# Nanobody mutations against an Activator of Hsp90 ATPase homologue

The target is the Activator of Hsp90 ATPase homologue 1/2-like C-terminal domain-containing protein from Tessaracoccus.

Target sequence: MQTADPAADLTNLEVSLAVHKPLADVWSALMTPPGNEALLGTGGRLGSKGDDWRATDGSYGVTRSFHPMEQIRFSWHADGEAPRTVVDLRLSDQDGHTRLDLAQDRLPVDADLDALSSHWEDALTRLADLA

Starting nanobody, numbered sequentially along the chain: QVQLVESGGGLAKPGGSLRLSCVATGTKYRIDIMGWYRQAPGKDRELVAEISSNGSTIYADSVKGRFTISRDDAKNAVYLQMSDLKSEDTAVYYCNIDEESDTDPAEPVRSYWGQGTRVTVSS

Predicted complex (target, then binder):
Amino acid sequence: MQTADPAADLTNLEVSLAVHKPLADVWSALMTPPGNEALLGTGGRLGSKGDDWRATDGSYGVTRSFHPMEQIRFSWHADGEAPRTVVDLRLSDQDGHTRLDLAQDRLPVDADLDALSSHWEDALTRLADLA
Amino acid sequence: QVQLVESGGGLAKPGGSLRLSCVATGTKYRIDIMGWYRQAPGKDRELVAEISSNGSTIYADSVKGRFTISRDDAKNAVYLQMSDLKSEDTAVYYCNIDEESDTDPAEPVRSYWGQGTRVTVSS
């Protein structure tokens, strides 16, 4: 029997971006310090699995996993006392180009999904511009 | 099935100390992040502290310097040492864990919560 979740009502978002560059190039860009900051914000660094990071906008998280050229997963908090959410960024090849698919899960049902979607769309656009 | 059992709550005076414990059983995969949240009456649940699998810690600003989180992976346990307690710390404290496969990126993160343990700090 699974334990009860006292915050039972959660929601999620997804955003996607097509990048007209090879998958290996997008991944290589992401793995640089500027690529980390494109994704996480200024001051963000993925580091190793289990490392925490903090961006200058007050958001912070923990790097959860890397699967090269496939997936990065990290936890993400919007501010100091915000609940933990989970972000999955997946990369796939589409005819020699790259598709980026980002999902953020475990959002409170009252989260501003439009603002968060714009936040992540901007991050993916910055990453695409670096590649 | 995963169960989380919290203990250690109760009544304390201002300036006092309590130690909360939470033990997880029934997990299939490694526990990645362990943490404590709290909820006072009429307020939203808020993060208190969390500790990652490599020992990295995050604390809410309101508890820094007073609370210490730790974990014991052999027991699947997480602890919260609360010191210099204040009336503002009165809340139900919830243990939280994330379970995640090390090897399968398609496996979702599964999050589990304890039933809560009450901490009351009365002047």
């Amino acid at each position: 029997m699974q334990t009860a979740d006292p915050a039972a009502d959660l929601t999620n978002l997804e955003v996607s971006l097509a990048v007209h560059k090879p998958l290996a190039d997008v991944w290589s860009a992401l793995m640089t310090p500027p690529g980390n900051e494109a994704l996480l914000g200024t001051g963000g660094r993925l580091g190793s699995k289990g490392d925490d990071w903090r961006a200058t906008d007050g958001s912070y998280g923990v790097t959860r996993s890397f699967h090269p050229m496939e997936q990065i997963r990290f936890s993400w908090h919007a501010d100091g006392e915000a609940p933990r959410t989970v972000v999955d960024l997946r990369l796939s090849d589409q005819d020699g180009h790259t598709r980026l698919d980002l999902a953020q899960d475990r959002l409170p049902v009252d989260a501003d999904l439009d603002a968060l979607s714009s936040h992540w769309e901007d991050a993916l656009t910055r990453l695409a511009d670096l590649a | 099935q995963v169960q989380l059992v919290e203990s250690g709550g109760g009544l304390a005076k201002p300036g006092g100390s309590l130690r909360l414990s939470c033990v997880a059983t029934g997990t299939k995969y490694r526990i990645d992040i362990m943490g404590w949240y709290r909820q006072a009456p009429g307020k939203d649940r808020e993060l208190v502290a969390e500790i990652s699998s490599n020992g990295s810690t995050i604390y809410a600003d309101s508890v820094k310097g007073r609370f210490t989180i730790s974990r014991d992976d052999a027991k699947n346990a997480v602890y919260l040492q609360m010191s210099d307690l204040k009336s503002e710390d009165t809340a139900v404290y919830y243990c939280n864990i994330d379970e995640e496969s090390d090897t399968d990126p398609a496996e979702p993160v599964r999050s589990y919560w304890g039933q809560g343990t009450r901490v009351t700090v009365s002047s």

Every structure and change in binding here is predicted, not measured.

## CDR3 and the target's arginines

Step 1. Following S111H in CDR3, how does the binder compare with the incumbent, here the starting design?

Prediction: It binds worse. S111 lies against target R106 and hydrogen-bonds to it. Histidine keeps the contact but loses the bond, suggesting that the small hydroxyl fits this spot better than a ring.

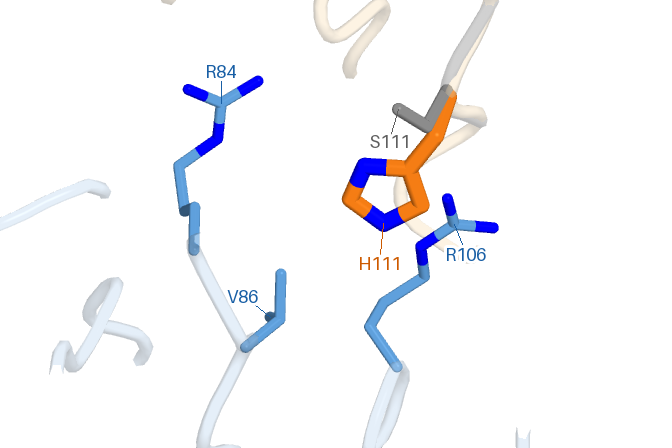
S111H near target R84, V86 and R106, with the old side chain gray, the new one orange and target residues blue. The close-ups each come from a single predicted structure, whose polar contacts are dashed; the text follows the consensus of the predictions, so the two can differ.

Step 2. Which binds more tightly, the CDR3 variant D98T or the incumbent?

Prediction: The incumbent, by a wide margin. D98 rests against target R64 and forms salt bridges with R64 and R84. The threonine variant yields no reliable pose, so its contacts are unknown, but removing a negative charge from between arginines is a likely cause.

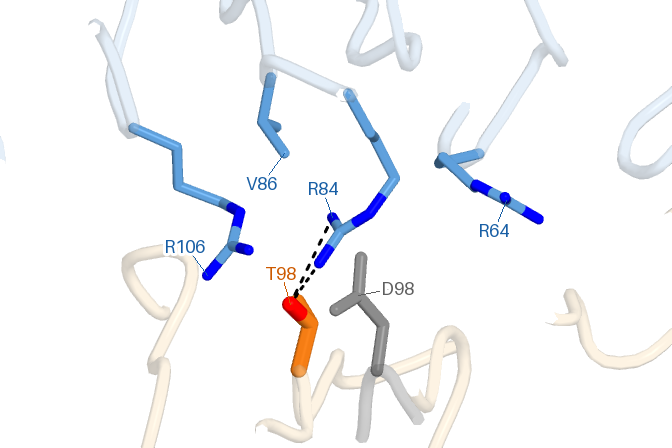
D98T with target R64, R84, V86 and R106.

## CDR2 and neighbouring CDR1

Step 3. In which direction does S53D, in CDR2, push binding?

Prediction: Nowhere; it stays about level. S53 only grazes target G50. Aspartate adds a salt bridge with target K49, and binder E100 gains a hydrogen bond to target S65. The cost of stripping water from the charges may cancel the benefit. The incumbent stays.

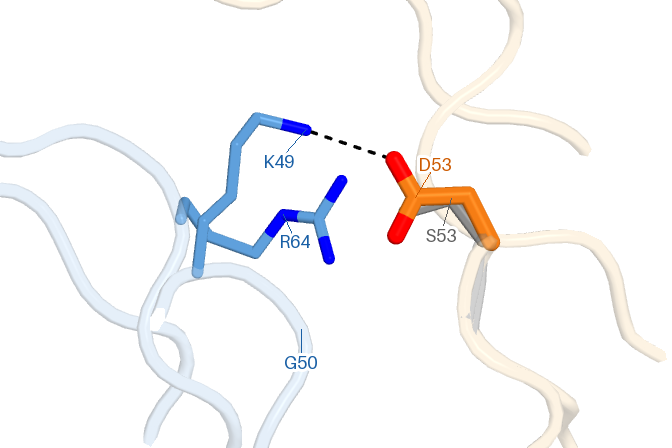
S53D with target K49, G50 and R64.

Step 4. What does R30K, in CDR1, do to complex formation?

Prediction: It leaves it essentially unaffected. Neither side chain holds a steady contact with the target, and the positive charge is conserved. R30 stays.

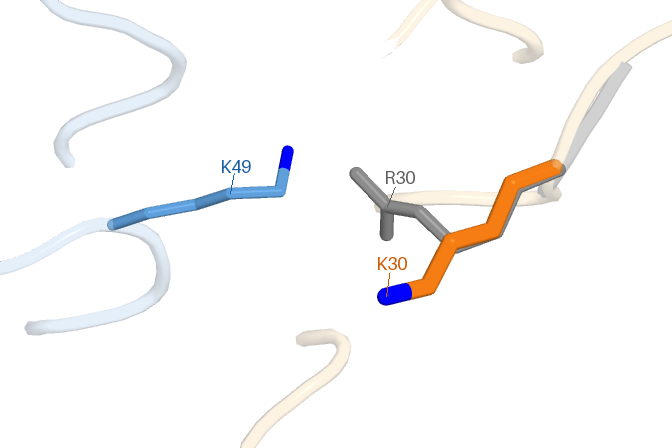
R30K with target K49.

Step 5. Would N54K, in CDR2, help or hurt the interaction?

Prediction: Help. N54 sits against target G50 and hydrogen-bonds to D51. Lysine contacts both, forms a salt bridge with D51 and hydrogen-bonds to target S48. Its reach and positive charge probably suit this junction of loop and strand. Binder S56 and E100 also settle against target D52 and R64, respectively. The N54K variant becomes the incumbent.

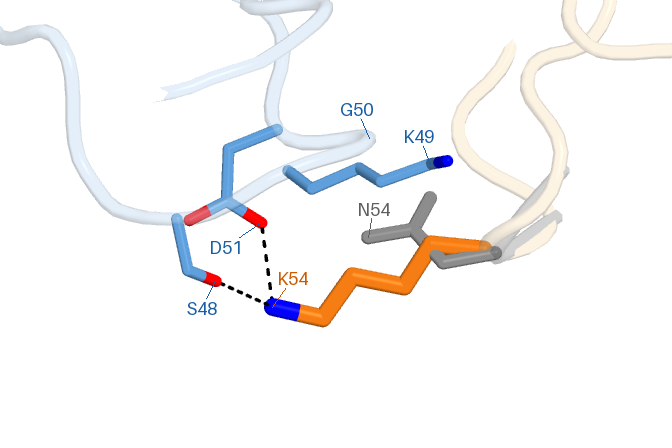
N54K with target S48, K49, G50 and D51.

Step 6. Following S52N in CDR2, how does the binder compare with the incumbent?

Prediction: It binds worse. Both residues hydrogen-bond to the backbone of target G50, but only serine also nestles against it. Binder D32, I33 and K54 lose close contact with target R64, V62 and D51, respectively, although binder V109 gains contact with R64. The larger amide may disturb a snug fit.

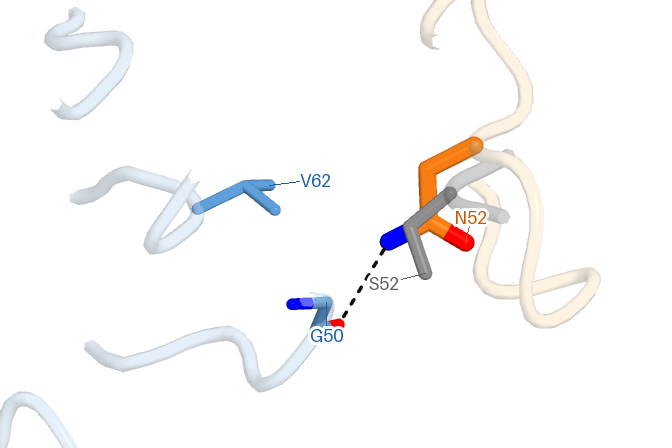
S52N with target G50 and V62.

Step 7. Which binds more tightly, the CDR2 variant I58N or the incumbent?

Prediction: The I58N variant, by a wide margin. Isoleucine lies against target D52 and Y60. Asparagine keeps the Y60 contact and hydrogen-bonds to target R54 and the G80 backbone, so an amide seems to satisfy polar groups that a hydrocarbon cannot.

Around target E81, binder D61 gains a backbone hydrogen bond and S62 loses a hydrogen bond, while D61 replaces E46 as the nearby like charge. Binder S56 loses its bond to target D52, and K54 gains contact with target K49. The new incumbent carries N54K and I58N.

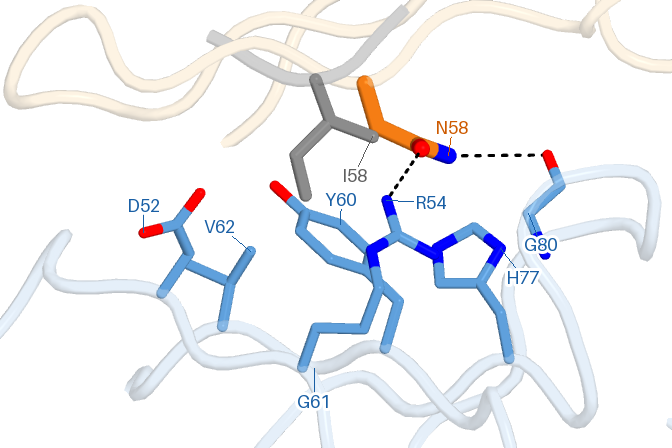
I58N with target D52, R54, Y60 and G80.

Step 8. In which direction does T57A, in CDR2, push binding?

Prediction: Downward. T57 only brushes target D52 and Y60, and alanine makes no lasting contact. However, binder N58 loses its bond to the target G80 backbone, and K54 loses contact with target K49. Threonine may help hold its neighbours in position.

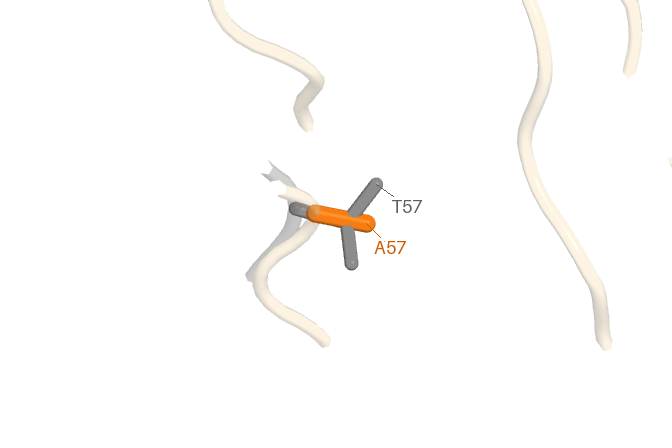
T57A, with no target residue close enough to draw.

## Target R84 and the surrounding face

Step 9. What does N96G, in CDR3, do to complex formation?

Prediction: It strongly disfavours it. N96 hydrogen-bonds to target R84, which glycine cannot do through a side chain. Framework Y37 trades its bond to the R84 backbone for one to the side chain and loses contact with target P83. Binder N58 also lets go of target G80. The asparagine appears to help organize this region.

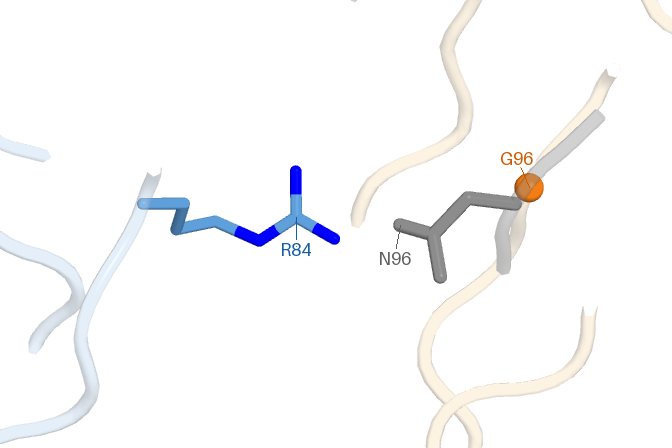
N96G with target R84.

Step 10. Would K54F, in CDR2, help or hurt the interaction?

Prediction: Hurt, considerably. Phenylalanine still lies against target K49 and G50, but the hydrogen bond to S48 and the salt bridge with D51 disappear, as does binder N58's bond to target G80. Bulk evidently cannot replace lysine's charged tip.

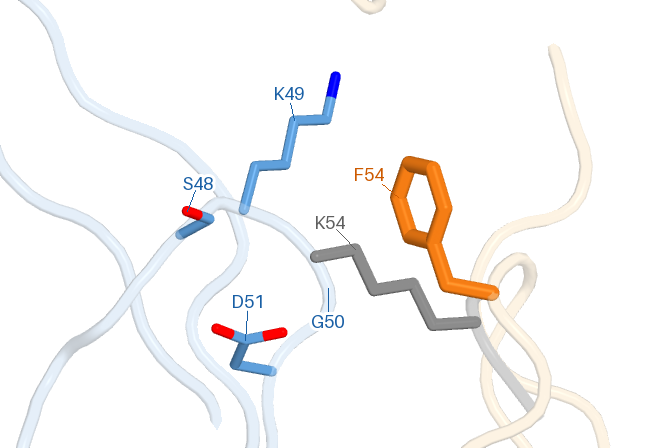
K54F with target S48, K49, G50 and D51.

Step 11. Following Y59H in CDR2, how does the binder compare with the incumbent?

Prediction: It binds comparably. Tyrosine makes only glancing contact with target G80, and histidine has no steady partner, so little seems at stake locally. Binder D98 and V109 lose their links to target R106 without an evident penalty. Y59 stays.

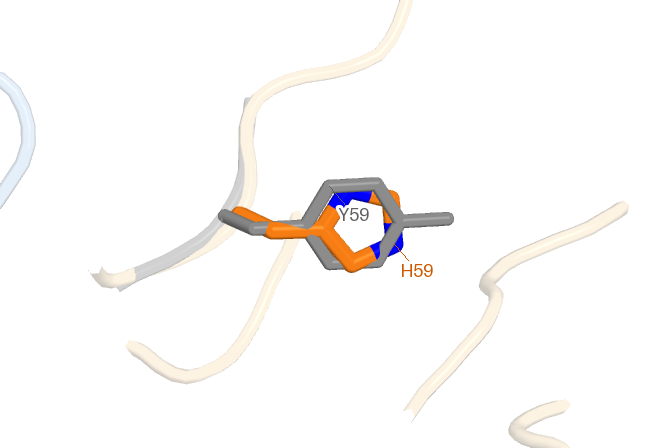
Y59H, with no target residue near enough to show.

Step 12. Which binds more tightly, the CDR2 variant E50H or the incumbent?

Prediction: The incumbent, by far. E50 forms a salt bridge with target R84 and a hydrogen bond with H77. Histidine merely rests against H77, and binder N58's bond to target G80 goes too. Binder Y37 gains a hydrogen bond to R84, but this apparently cannot replace the negative charge.

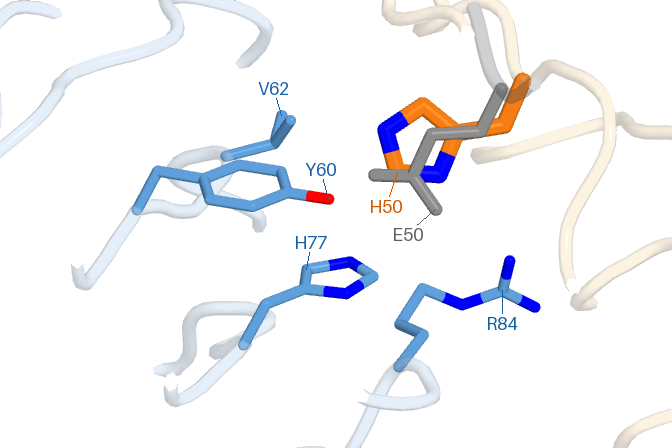
E50H with target Y60, V62, H77 and R84.

## CDR3 and CDR2 along the target's strands

Step 13. In which direction does E107R, in CDR3, push binding?

Prediction: Neither way, appreciably. Position 107 hydrogen-bonds to target R73 through its backbone, which arginine does equally well. That probably explains why the charge can be reversed, although binder V109 loses its backbone bond to target R106. E107 stays.

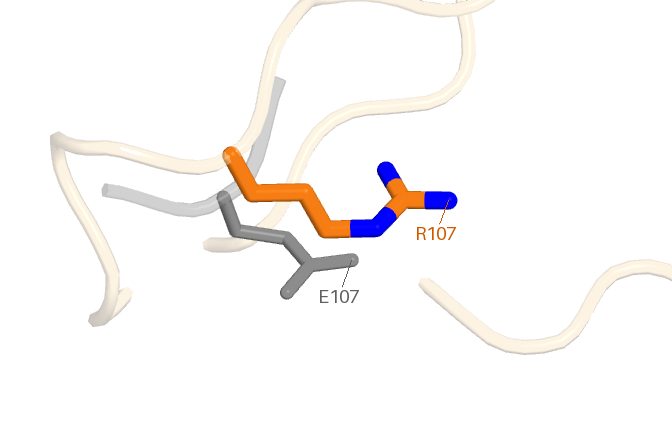
E107R, with no target residue close enough to draw.

Step 14. What does N58H, in CDR2, do to complex formation?

Prediction: It disfavours it. Histidine keeps the contact with target Y60 and hydrogen-bonds to D52, but gives up the bonds to R54 and the G80 backbone. Taken with step 7, this suggests that the site rewards the amide's particular geometry more than polarity alone.

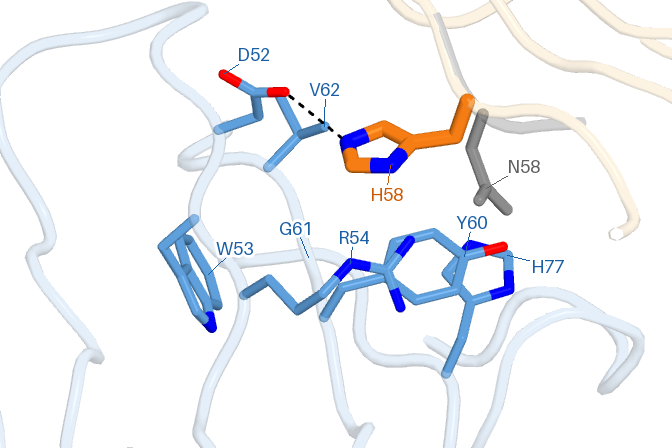
N58H with target D52, R54, Y60 and H77.

Step 15. Would K54D, in CDR2, help or hurt the interaction?

Prediction: Hurt, severely. No trustworthy pose emerges. Aspartate would put a negative charge where lysine pairs with target D51, so repulsion is a plausible cause. The incumbent stands.

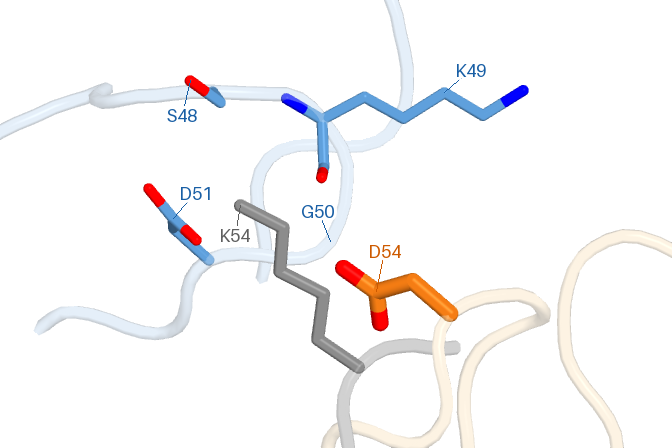
K54D with target S48, K49, G50 and D51.

## What this target wants

The best design carries N54K and I58N and is predicted to bind far better than the starting nanobody.

Its sequence: QVQLVESGGGLAKPGGSLRLSCVATGTKYRIDIMGWYRQAPGKDRELVAEISSKGSTNYADSVKGRFTISRDDAKNAVYLQMSDLKSEDTAVYYCNIDEESDTDPAEPVRSYWGQGTRVTVSS

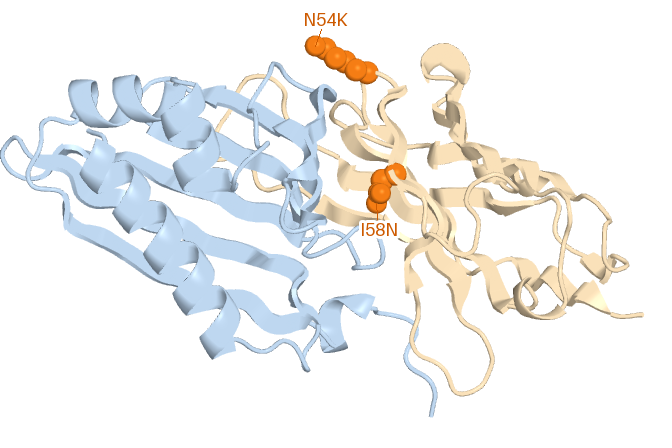
The whole complex, with the target pale blue, the binder pale orange and the side chains that differ from the start as orange spheres.

The predictions favour acidic and polar partners for the target's arginines: binder E50 and N96 at R84, and D98 at R64, R84 and R106. Binder D32 and E100 add salt bridges on this face, while I33, Y37, P105, V109 and W113 supply close contacts, though none of these is tested by mutation.

In CDR2, they favour a long, positive side chain at 54 for target S48 and D51, an amide at 58 for target R54 and the G80 backbone, a small serine at 52 and threonine at 57. In CDR3, serine is preferred to histidine at 111. Binder positions 30, 53, 59 and 107 tolerate the substitutions tried, without predicted gain.

The predictions argue most strongly against removing the negative charge at binder 50 or 98, deleting the side chain at 96, or placing an aromatic or acidic residue at 54.